Interviewer: This site mixes acidic side chains with hydrophobic helix surface, so a binder must satisfy charges and cover greasy patches together. The target is a NADAR family protein from a Chloroflexota bacterium, possibly one domain of it.

Target: METTIYEFQGLYRYLSNFYPLRFPITDEYGISYPTVEHAFQAAKTLDRGRRADISNRKTPSEAKKLGRTLSLRPDWEDVKVELMYGFLTQKFVLNEDLRIKLCATGSAQLIEGNTWGDRFWGICNGTGLNILGECLMAIREGFRYGTTRRRYSREDLRLSK

Starting nanobody, numbered sequentially: QVQLVESGGGLVQAGGSLRLSCAASERLPFPLAMGWFRQAPGKEREFVAAIRWITDKTDYADSVKGRFTISRDNNKNTISLQMNSLKPEDTAVYYCAADTLRFRPRDPRAYDHWGQGTQVTVSS

How do they meet?

Designer: All structures and binding effects here are computed predictions, not laboratory measurements. The binder's CDR1 rests F30 among target T89, I139, G142, F143 and Y152. In CDR2, R52 pairs with target D78 and E82, and K57 with D78. CDR3 touches target V79, E82, L157 and L159.

Interviewer: What does the first round, F30L+I54R, do?

Designer: Predicted binding is sharply reduced, and no reliable pose emerges. Shrinking F30 and putting a charge where I54 meets target E82, Y85 and C135 could both disrupt hydrophobic contact.

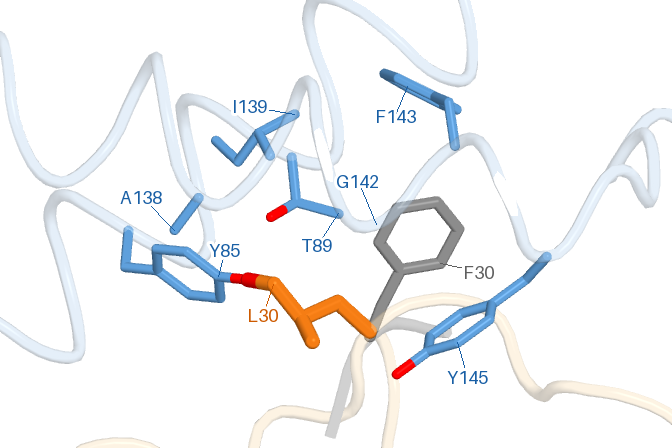
F30L near target T89, I139 and F143, with the old side chain gray, the new orange and the target blue. Dashes in these pictures mark polar contacts in a single prediction; the text counts only contacts that most of the models share.

Interviewer: And L32I+L101W?

Designer: It is more likely to bind, by the model, and becomes the working design. In CDR1, I32 keeps target Y85 and adds E82. In CDR3, W101 keeps target L157 and hydrogen-bonds to the D156 backbone. Either swap could be responsible.

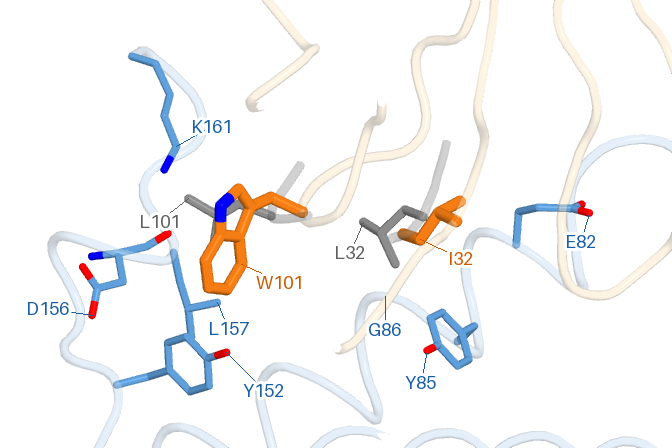
L32I+L101W with target E82, Y85, D156 and L157.

Interviewer: What about R52Y+I54L?

Designer: Predicted binding is greatly reduced. The pose moves, and although L54 still touches target Y85, neutral Y52 cannot keep arginine's salt bridges to D78 and E82, a plausible cost.

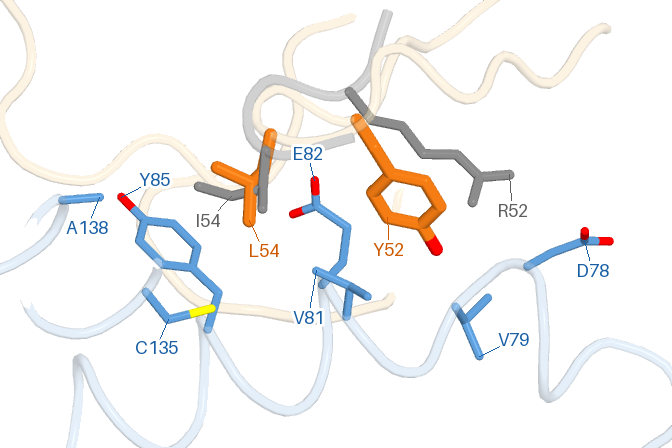
R52Y+I54L with target D78, E82 and Y85.

Interviewer: How does P29G+I54L fare?

Designer: The model finds it less likely to bind. L54 keeps target V81 and Y85, but G29 only grazes G142, where proline rested, and binder F30 loses target Y152 as the pose shifts. Glycine may loosen CDR1.

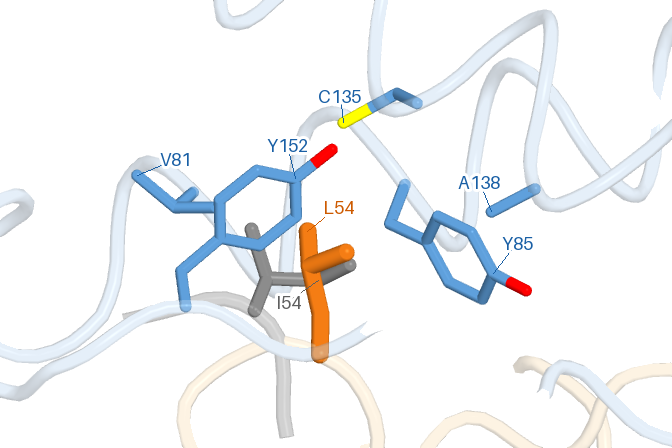
I54L beside target V81 and Y85.

Interviewer: What happens with W101L+R102Y?

Designer: Predicted binding is improved, and both swaps carry forward. L101 gives up the bond to target D156 but touches L157 and R158. R102 has no steady partner in the outgoing design, whereas Y102 lies along target T26, D27 and E28, hydrogen-bonding to T26 and the D27 backbone. That foothold at a strand may explain the gain.

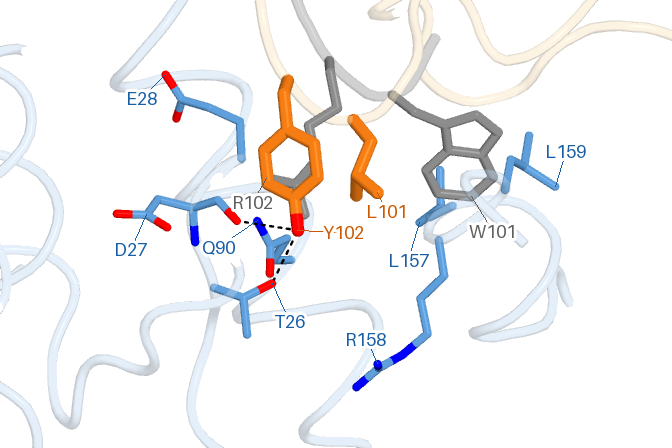
W101L+R102Y with target T26, D27, E28 and L157.

Interviewer: And F30W+I32Y?

Designer: This pair is much less likely to bind, by the model. W30 adds a hydrogen bond to the target's I139 backbone, but Y32 loses Y85, and binder L101 leaves L157 and R158. The larger rings may force the accompanying shift in pose.

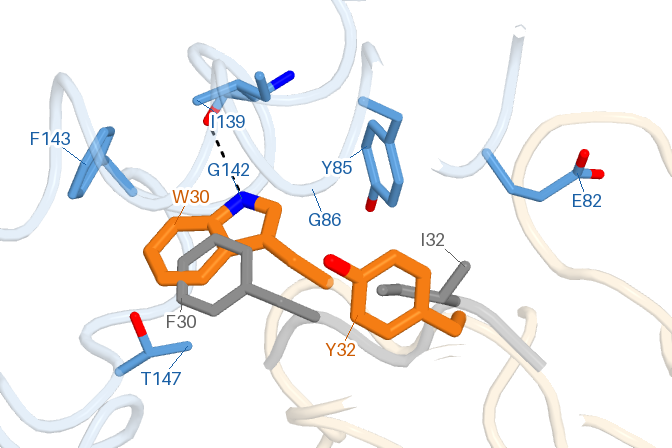
F30W+I32Y with target Y85, I139 and F143.

Interviewer: What comes of I54G+F103N?

Designer: Predicted binding is heavily reduced, with no dependable pose. I54 covers target E82 and Y85, and F103 covers V79 and E82, so the swaps presumably strip hydrophobic cover from both sides of E82.

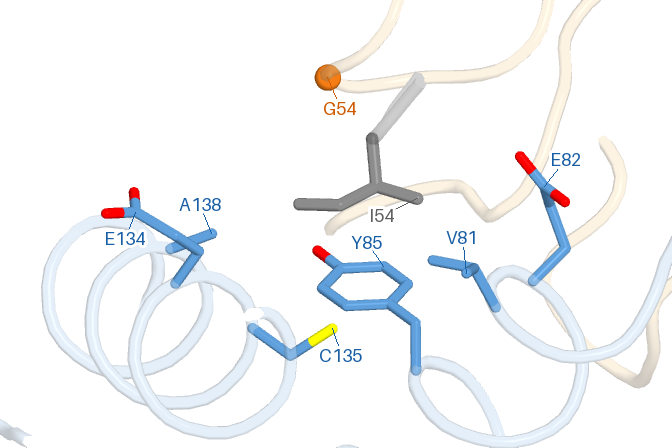
I54G laid onto the earlier pose, near target E82 and Y85.

Interviewer: What about P31V+R106G?

Designer: By the model it is more likely to bind, making this the working design. The pose shifts, but contacts don't explain the gain: binder position 31 only brushes target Y85 either way, and 106 has no steady partner.

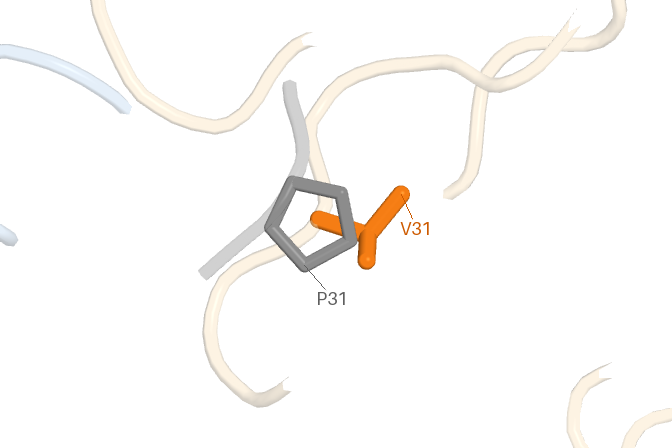
P31V, with no target residue close enough to draw.

Interviewer: And R27S+F30N?

Designer: Predicted binding is essentially unchanged, so the working design stays. That is surprising, since S27 loses arginine's contact with target Y145 and N30 keeps only T89. In the shifted pose, binder I54 gains target E82 and C135, which may compensate.

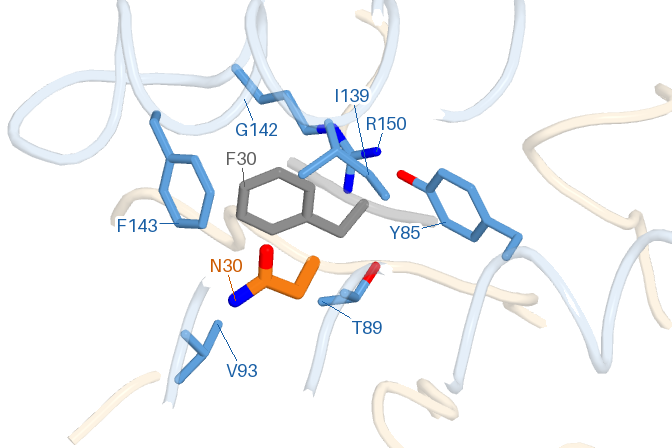
F30N with target T89, I139 and F143.

Interviewer: How does F30W+Y102S turn out?

Designer: It is far less likely to bind, by the model. W30 loses target I139 and G142 while gaining V93. S102 merely skims L159, apparently too short to replace tyrosine's bonds to T26 and D27.

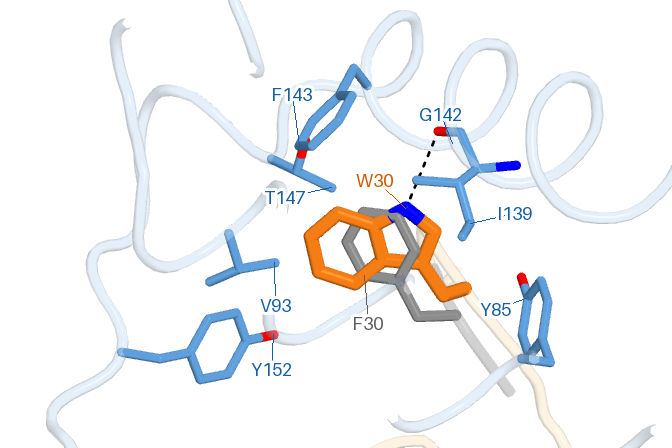
F30W with target V93, I139 and F143.

Interviewer: What does V31P+Y102L do?

Designer: Predicted binding is reduced. P31 still just brushes target Y85. L102 touches target E28, L157 and L159 in a shifted pose, but its side chain cannot hydrogen-bond. That may matter, though restoring proline could also contribute.

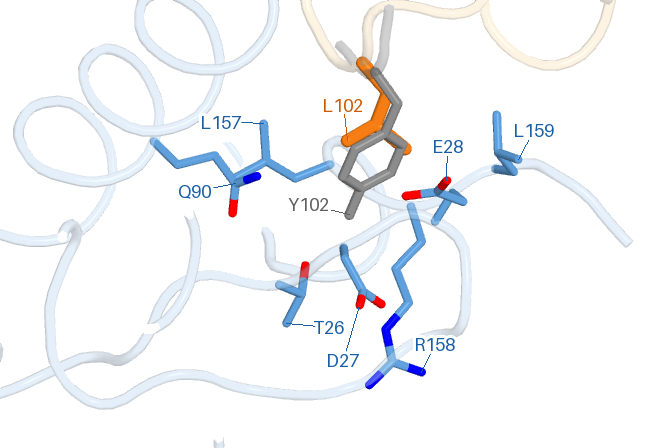
Y102L with target T26, E28, L157 and L159.

Interviewer: And F30G+F103R?

Designer: The model makes it much less likely to bind. G30 retains only a faint touch on target T89, and R103 leaves V79 and E82 for E28. Binder Y102 also loses T26, suggesting that removing both rings unseats the loops.

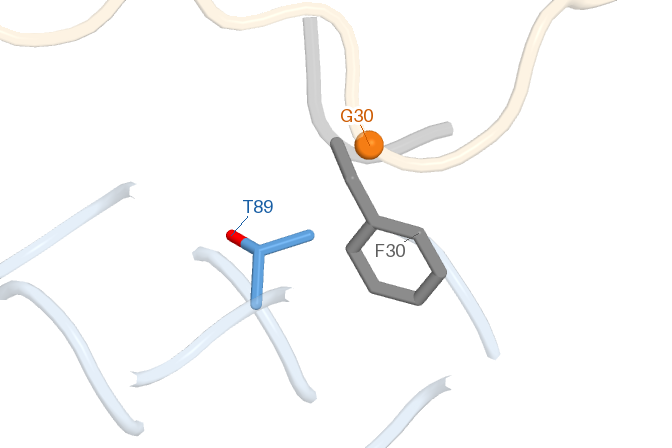
F30G near target T89, with the old binder laid onto the new pose.

Interviewer: What about F30Y+F103N?

Designer: Predicted binding is strongly reduced. Y30 keeps only target T89, perhaps because its hydroxyl suits the greasy patch poorly. N103 trades target V79 for L83. As the pose moves, binder Y102 loses T26 and binder R104 nears target R73, a like charge.

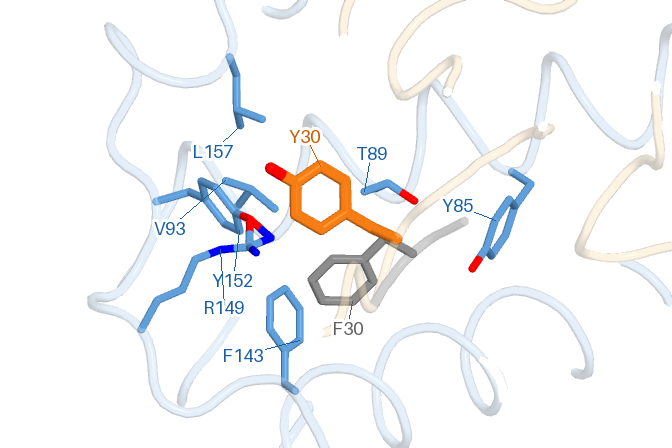
F30Y with target T89, F143 and Y152.

Interviewer: How does R52T+R109G fare?

Designer: It is less likely to bind, by the model. T52 hydrogen-bonds to target E82 but loses both salt bridges, and binder K57 loses its own to D78. Position 109 has no steady contact either way, so lost charge pairing is the likelier cause.

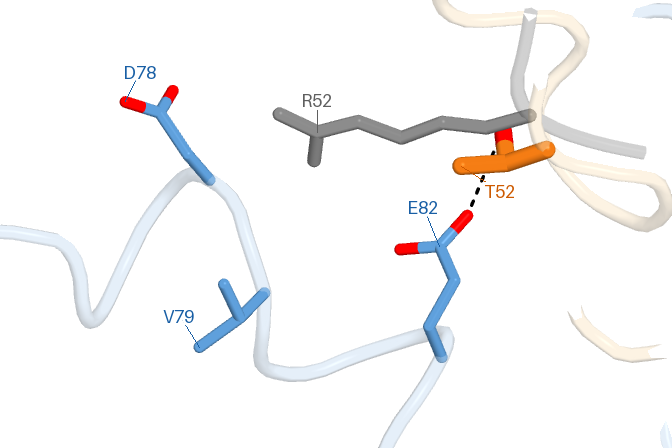
R52T with target D78 and E82.

Interviewer: And T55S+Y102R?

Designer: Predicted binding is reduced. S55 still hydrogen-bonds to target E82 but loses threonine's snug contact with V81 and E82. R102 bonds to target T26 and L157, so contacts alone give no clear explanation. The missing methyl or a more flexible side chain at 102 might cost something.

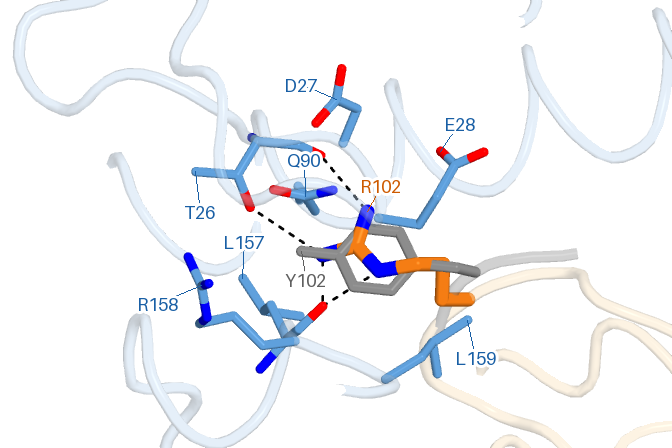
Y102R with target T26, D27, E28 and L157.

Interviewer: What comes of F30W+Y102D?

Designer: By the model, it is far less likely to bind. The pose shifts, and W30 leaves target I139 and F143 for Q90 and V93. D102 forms salt bridges with target R51 and R73, but loses tyrosine's hydrogen bonds and sits near acidic E28, probably unfavorably.

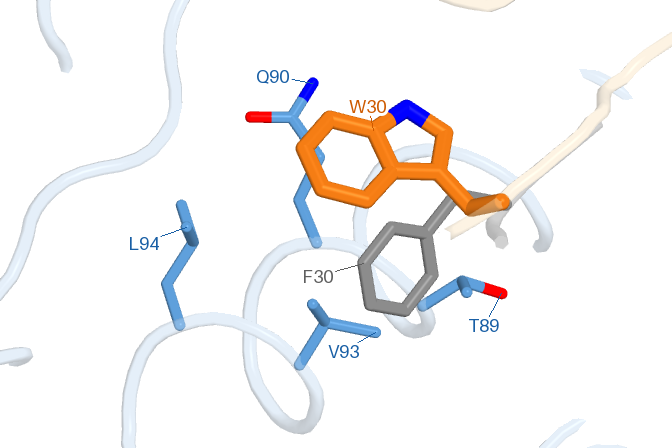
F30W near target T89, Q90 and V93, with the old binder laid onto the new pose.

Interviewer: Which design is best overall?

Designer: The one carrying L32I+R102Y+P31V+R106G, with position 101 back at leucine. Its predicted binding is greatly improved over the start, and its modelled interface is confident.

Final design: QVQLVESGGGLVQAGGSLRLSCAASERLPFVIAMGWFRQAPGKEREFVAAIRWITDKTDYADSVKGRFTISRDNNKNTISLQMNSLKPEDTAVYYCAADTLYFRPGDPRAYDHWGQGTQVTVSS

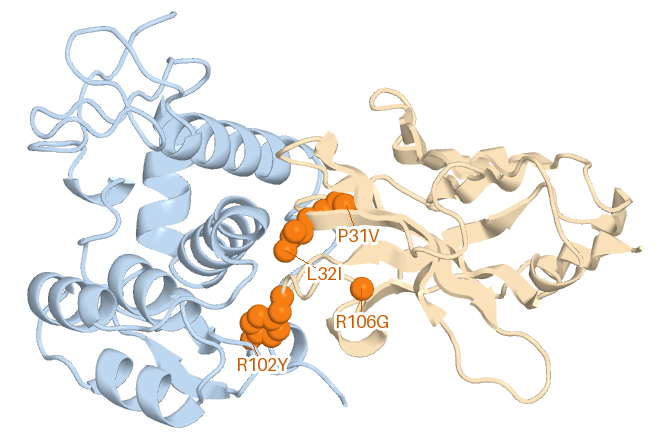
The final complex, target pale blue and binder pale orange, with changed side chains as orange spheres.

Interviewer: So what does this target want?

Designer: The predictions favor positive binder residues at 52 and 57 facing the acidic D78 and E82 patch, with I32, I54, T55 and F103 covering the helix around target V79, V81, E82 and Y85. At binder 102 they favor tyrosine, which offers both a flat surface and hydrogen bonding at target T26 to E28. Phenylalanine at 30 suits the patch around target I139 and F143, although one asparagine variant holds level. V31 and G106 are favored together for unclear reasons.

The predictions argue against tryptophan at 30, a neutral residue at 52, a small or acidic one at 102, and polar replacements for F103. Every swap comes paired with another, so each single-position preference remains an inference.